The target is a response regulator from Oligoflexus, or possibly one domain of it: MRSSETPWKFVLVGGDRTTAADYMSAAALEGHHLDYFASMHEIGYLGRFREYDAAIVHGDMHPLSGLELAEYLEKLFQSLPMILLTSTDDQDTDGLLVPASVADCYPASEEARRVLGRAVEILQQPRKRFTRMSMALEPG

Our starting minibinder is: QTLEEFLKELRIYREMFRRYLRRMRKSGGSMSKEAVRSIKRLYRRWKEGNKEEIEKMPKNEEAQEELEEIEEILEEIEEEVEEQ

Every structure and binding outcome here is predicted, and none is measured.

## Round 1: S38E

We begin on the binder's second helix, where S38 hydrogen-bonds to target H41, and make it glutamate. Computed for S38E: weaker binding. E38 lies against H41 and keeps the backbone hydrogen bond, but the side-chain bond goes, which may contribute. The starting design remains the running best.

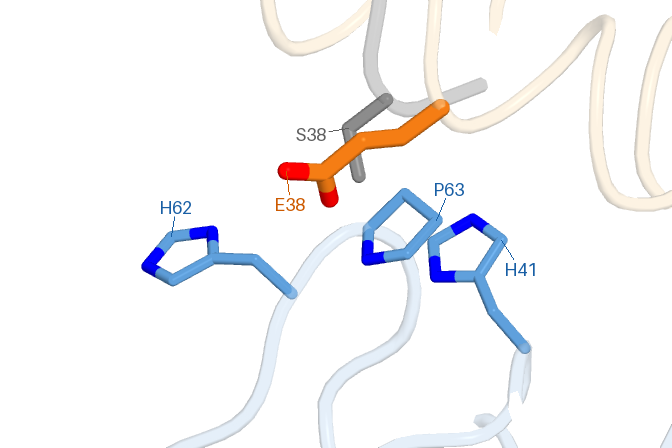
S38E beside target H41, H62 and P63, with the old side chain gray, the new one orange and target residues blue. Dashes in these pictures mark polar contacts in a single prediction; the discussion ignores those that don't recur across predictions.

## Round 2: G49A

Farther along that helix, G49 only grazes target Y45. Here's what G49A does: it sharply lowers predicted affinity. Alanine rests on Y45, while binder E9 stops packing against target Y45 and L46. Perhaps even a methyl group crowds this corner, so we keep glycine.

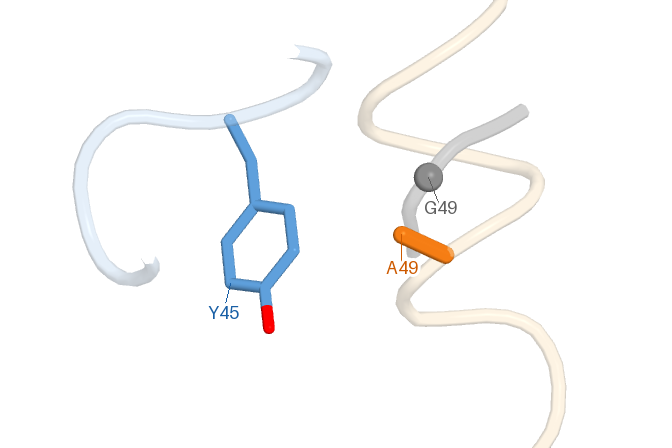
G49A beside target Y45.

## Round 3: N50L

Next door, binder N50 leans on the same tyrosine. With N50L in place, we expect much poorer binding. Leucine still touches Y45, but binder E9 loses its hydrogen bond to the backbone of target L46 and pairs with target R50. That rearrangement may be the cost. N50 stays.

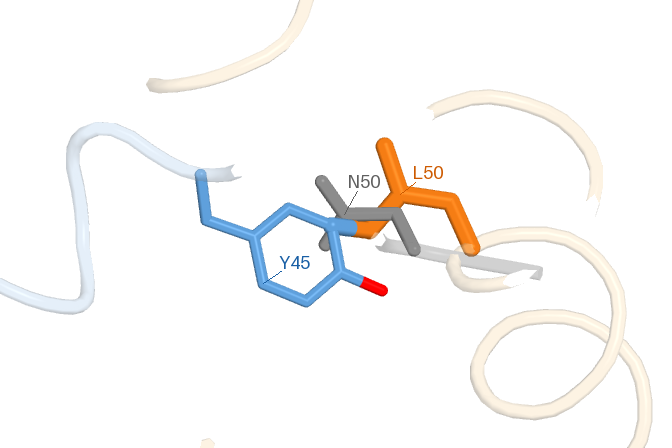
N50L beside target Y45.

## Round 4: K8Q and Y20M

On the first helix, K8 hydrogen-bonds to the backbones of target K75 and L76 and lies against L76, while Y20 brushes target P63. According to the prediction, the K8Q, Y20M variant binds far worse than the running best. It cannot be placed reliably on the target. Losing the lysine's bonds could matter, but we can't separate the mutations, and we keep neither.

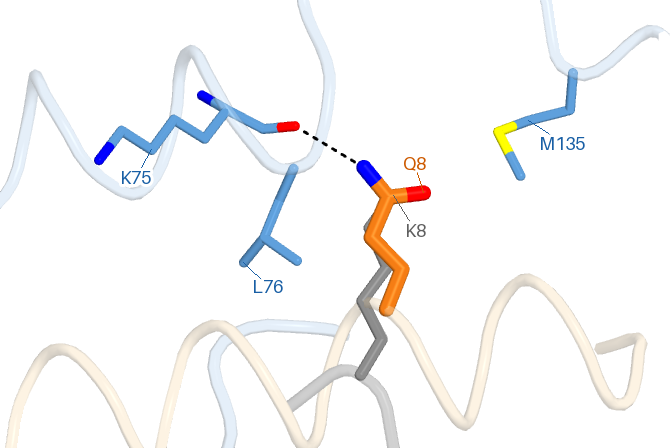
K8Q with target K75, L76 and M135.

## Round 5: R19Y and R45A

Binder R19, on the first helix, forms a salt bridge with target E71 and both touches and hydrogen-bonds to Y72, close to the positive K75. Binder R45, on the second, contacts target H41. In the model, the R19Y, R45A variant greatly underperforms the running best. Y19 reaches target L64 and hydrogen-bonds to E68, while A45 hardly reaches the target. The new contacts apparently don't replace what the arginines supply, so both arginines stay.

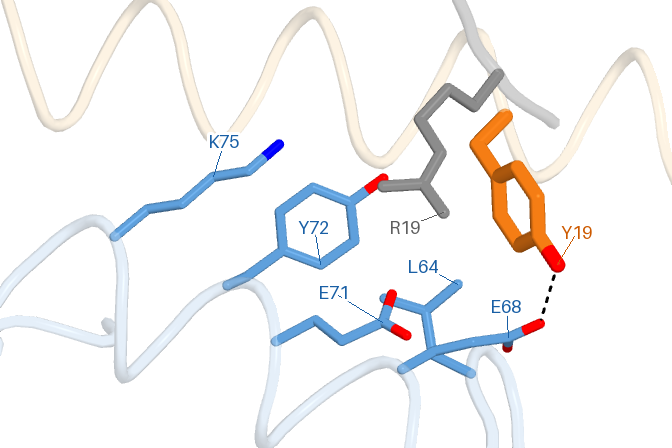
R19Y among target L64, E68, E71, Y72 and K75.

## Round 6: I12D and E15M

First-helix I12 nestles among target Y72, K75 and L76. Binder E15 touches Y72 and pairs with K75, near the target's negative E71. Computed for I12D with E15M: much weaker binding. No dependable complex emerges. Burying aspartate's charge in a greasy patch is a likely culprit, though it isn't tested alone. We drop both.

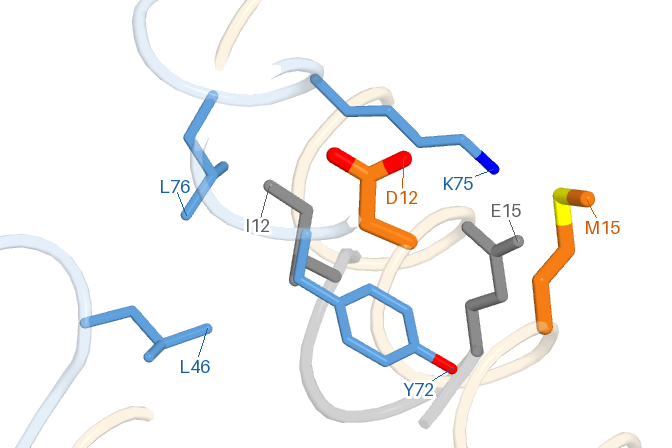
I12D and E15M with target L46, Y72, K75 and L76.

## Round 7: W46F

Second-helix W46 rests against target Y45 and shares a backbone-to-backbone hydrogen bond with target G44. What does W46F do? It lowers predicted affinity. Phenylalanine only skims Y45, and the hydrogen bond disappears. The larger ring probably helps hold the backbones together, and we retain it.

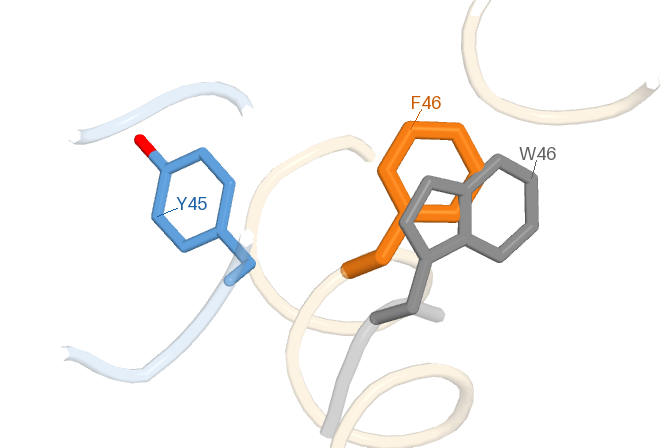
W46F near target Y45, with the old binder laid onto the new pose.

## Round 8: E9L

First-helix E9 touches target Y45 and L46 and hydrogen-bonds to the backbones of L46 and G47. With E9L in place, expect far worse binding. The model finds no convincing arrangement. Leucine's side chain cannot accept hydrogen bonds from backbone amides, so it plausibly removes an anchor. E9 stays.

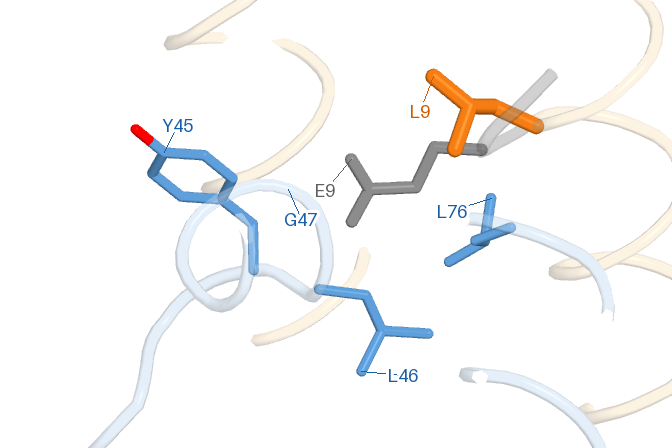
E9L with target Y45, L46, G47 and L76.

## Round 9: E5L and L42R

First-helix E5 makes a salt bridge with target R50, and second-helix L42 sits against target M40, H41 and P63. The prediction has the E5L, L42R variant binding far worse than the running best. Its placement is uncertain. The missing salt bridge, a long charged side chain in a largely nonpolar site, or both could be responsible. Neither mutation carries forward.

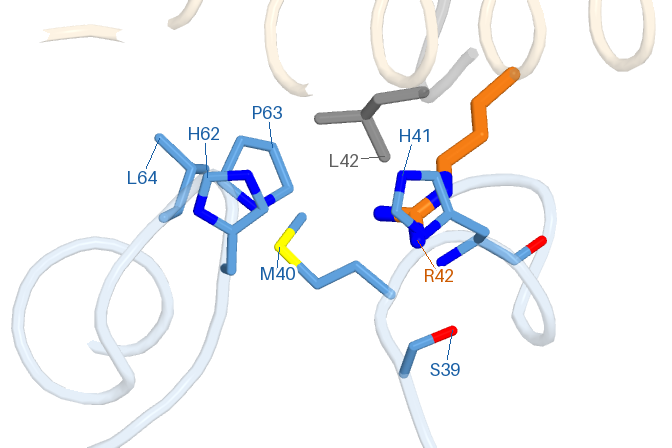
L42R laid onto the earlier design's pose, near target M40, H41, P63 and L64.

## Round 10: I12Y

Back to binder I12, between target Y72, K75 and L76, this time with tyrosine. The I12Y variant's computed binding falls far short of the running best. There is no trustworthy pose to inspect, but a bulky ring with a polar tip may simply not fit. We keep isoleucine.

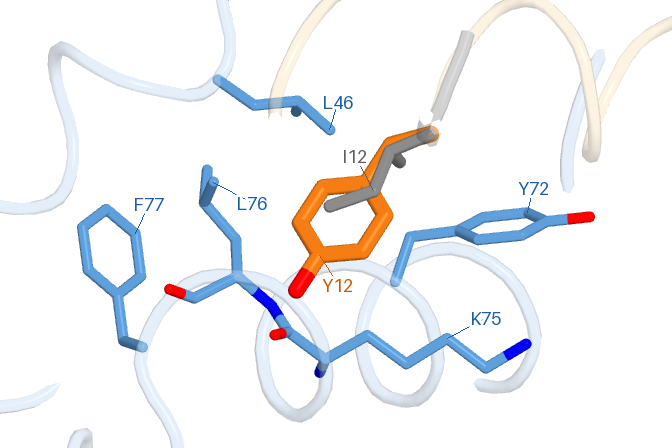
I12Y laid onto the earlier design's pose, near target L46, Y72, K75, L76 and F77.

## Round 11: L42T

Now binder L42, which contacts target M40, H41 and P63, becomes threonine. Computed for L42T: much weaker binding. Again the complex is unresolved. Threonine is smaller and more polar, so it probably covers this patch poorly, and we set it aside.

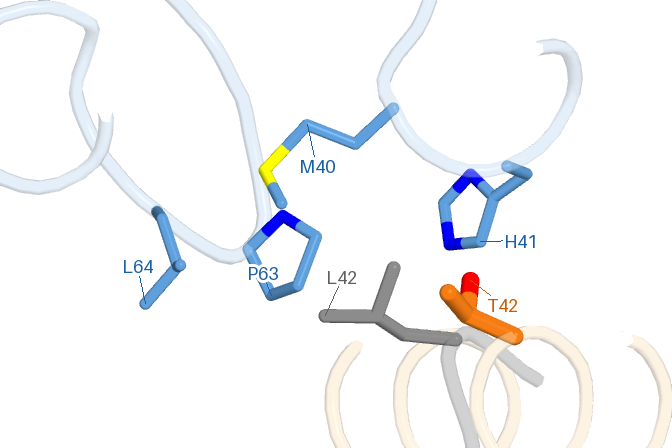
L42T laid onto the earlier design's pose, near target M40, H41, P63 and L64.

## Round 12: I12L and E15L

Binder I12 and E15 both touch target Y72, and E15 also pairs with target K75. Here's what leucine at both positions does: it lowers modelled affinity. L12 meets the same target residues as isoleucine, and L15 still touches Y72 but has no salt bridge. Either the lost charge or the altered shape could explain it. The running best is unchanged.

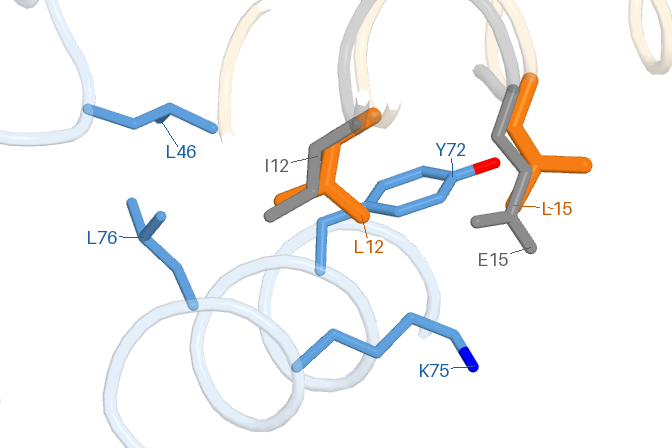
I12L and E15L with target L46, Y72, K75 and L76.

## Round 13: A35S and L42D

Second-helix A35 has no lasting contact with the target, whereas L42 covers that M40, H41 and P63 patch. With A35S and L42D in place, binding is expected to be far worse. S35 makes no steady contact either, and D42 touches target H41 and G44, leaving M40 and P63. The aspartate is the likelier cause, in line with the other polar replacements there, but it isn't isolated. We discard both.

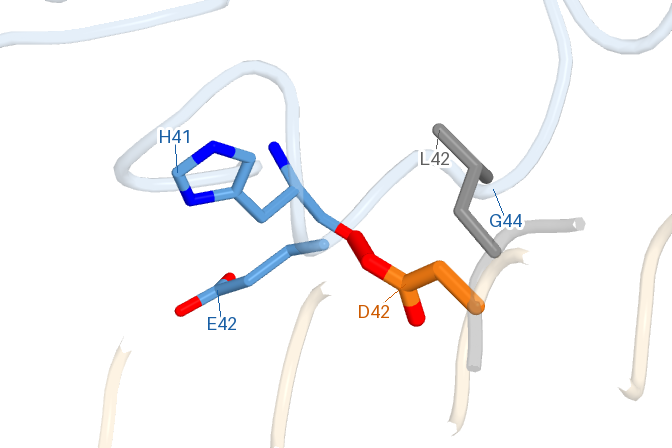
L42D near target H41, E42 and G44, with the old binder laid onto the new pose.

## Round 14: E5Y and R41L

Binder E5 pairs with target R50, and second-helix R41 lies along target H41. According to the prediction, the E5Y, R41L variant binds worse than the running best. Y5 settles against target L76 and F77, and L41 still meets H41. The added packing may not repay the lost salt bridge, though R41L could contribute too. Neither is kept.

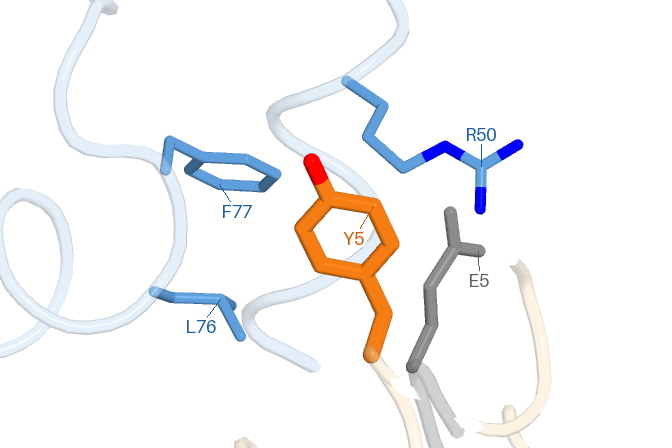
E5Y with target R50, L76 and F77.

## Round 15: E9M and E15S

Recall that binder E9 bonds to the target backbone at L46 and G47, while binder E15 contacts target Y72 and K75. In predicted binding, the E9M, E15S variant trails the running best by a wide margin. No reliable bound structure appears. As with leucine, methionine at position 9 probably forfeits the backbone bonds, although E15S may add to the loss. Both glutamates stay.

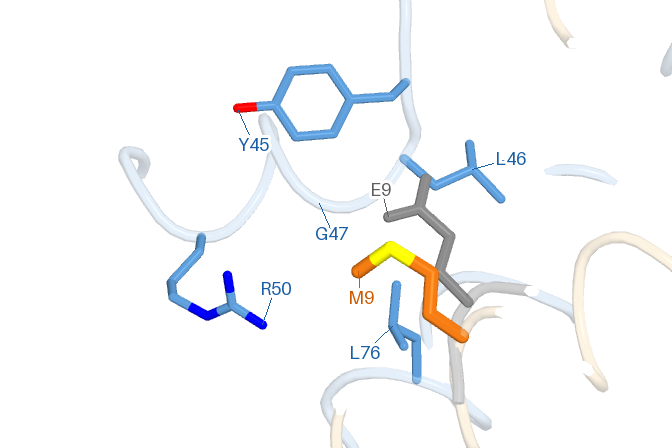
E9M with target Y45, L46, G47, R50 and L76.

## Round 16: L42I

Binder L42, against target M40, H41 and P63, now becomes its isomer, isoleucine. Computed for L42I: tighter binding. I42 keeps those partners, while binder M16 gains target M40 and binder I39 gains target L64. Binder S38 loses its hydrogen bonds to H41. Moving the branch while staying hydrophobic seems to let neighboring side chains fit more closely. This becomes the running best.

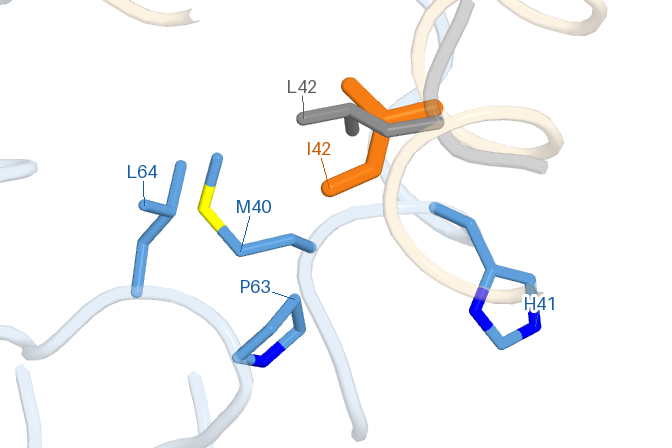
L42I with target M40, H41, P63 and L64.

## Round 17: S38E and R45N

In the L42I design, binder S38 touches target P63, and binder R45 lies against target H41 and hydrogen-bonds to its backbone. Here's what S38E with R45N does: it raises predicted affinity. E38 hydrogen-bonds to H41 and contacts both H41 and P63, N45 keeps the backbone bond, and binder I42 lets go of P63. The pair may suit the histidine better. But S38E alone lost ground in round 1, so the gain could depend on I42, on N45 or on the combination. We keep both mutations.

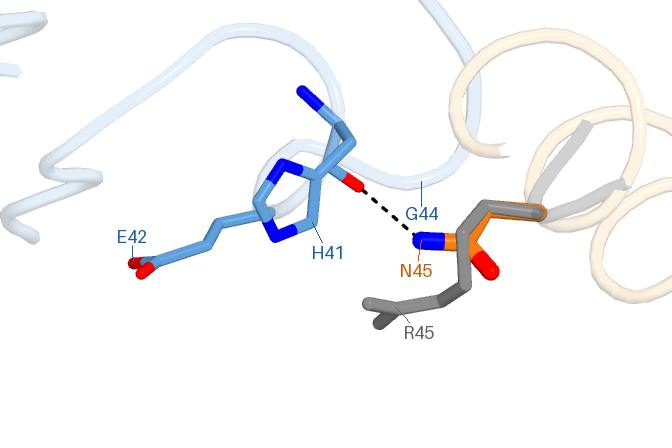
R45N with target H41, E42 and G44.

## What this target wants

The best design overall carries S38E, L42I and R45N, and is predicted to bind far better than the start, with a confidently modelled interface: QTLEEFLKELRIYREMFRRYLRRMRKSGGSMSKEAVREIKRIYRNWKEGNKEEIEKMPKNEEAQEELEEIEEILEEIEEEVEEQ

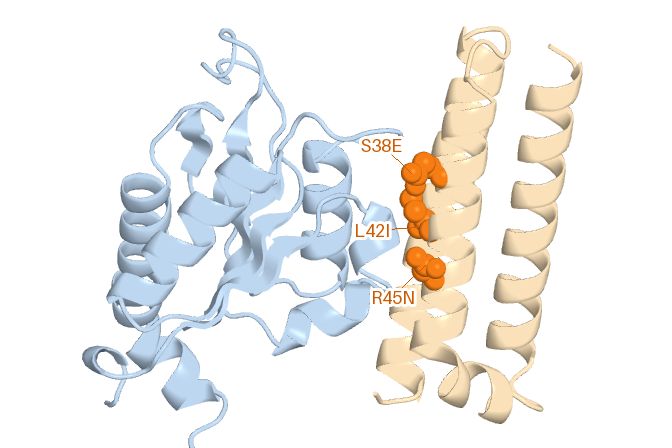
The final complex, with the target pale blue, the binder pale orange and side chains that differ from the start as orange spheres.

So what should you take away? The predictions favor a closely fitted hydrophobic center. That means binder I12 against target Y72 and K75, binder M16 against M40, L64 and Y72, and binder I42 against M40 and H41. Shape appears to matter, since isoleucine beats leucine at 42 and tyrosine fares badly at 12. Beside target Y45, the predictions prefer the large ring of binder W46, with glycine at 49 and asparagine at 50.

Around that center, they favor specific polar partners. Binder E9 holds the target backbone at L46 and G47, and binder K8 does so at K75 and L76. Binder E5 pairs with target R50, binder R19 and R23 meet the target's acidic E68 and E71 patch, and binder E38 and N45 hydrogen-bond to target H41. Of these, E9 has the clearest support, while the rest rely on paired mutations or modelled contacts.

Finally, the predictions argue against charged or polar side chains at 12 and 42, nonpolar ones at 9, extra bulk at 49, and trading salt bridges for more packing.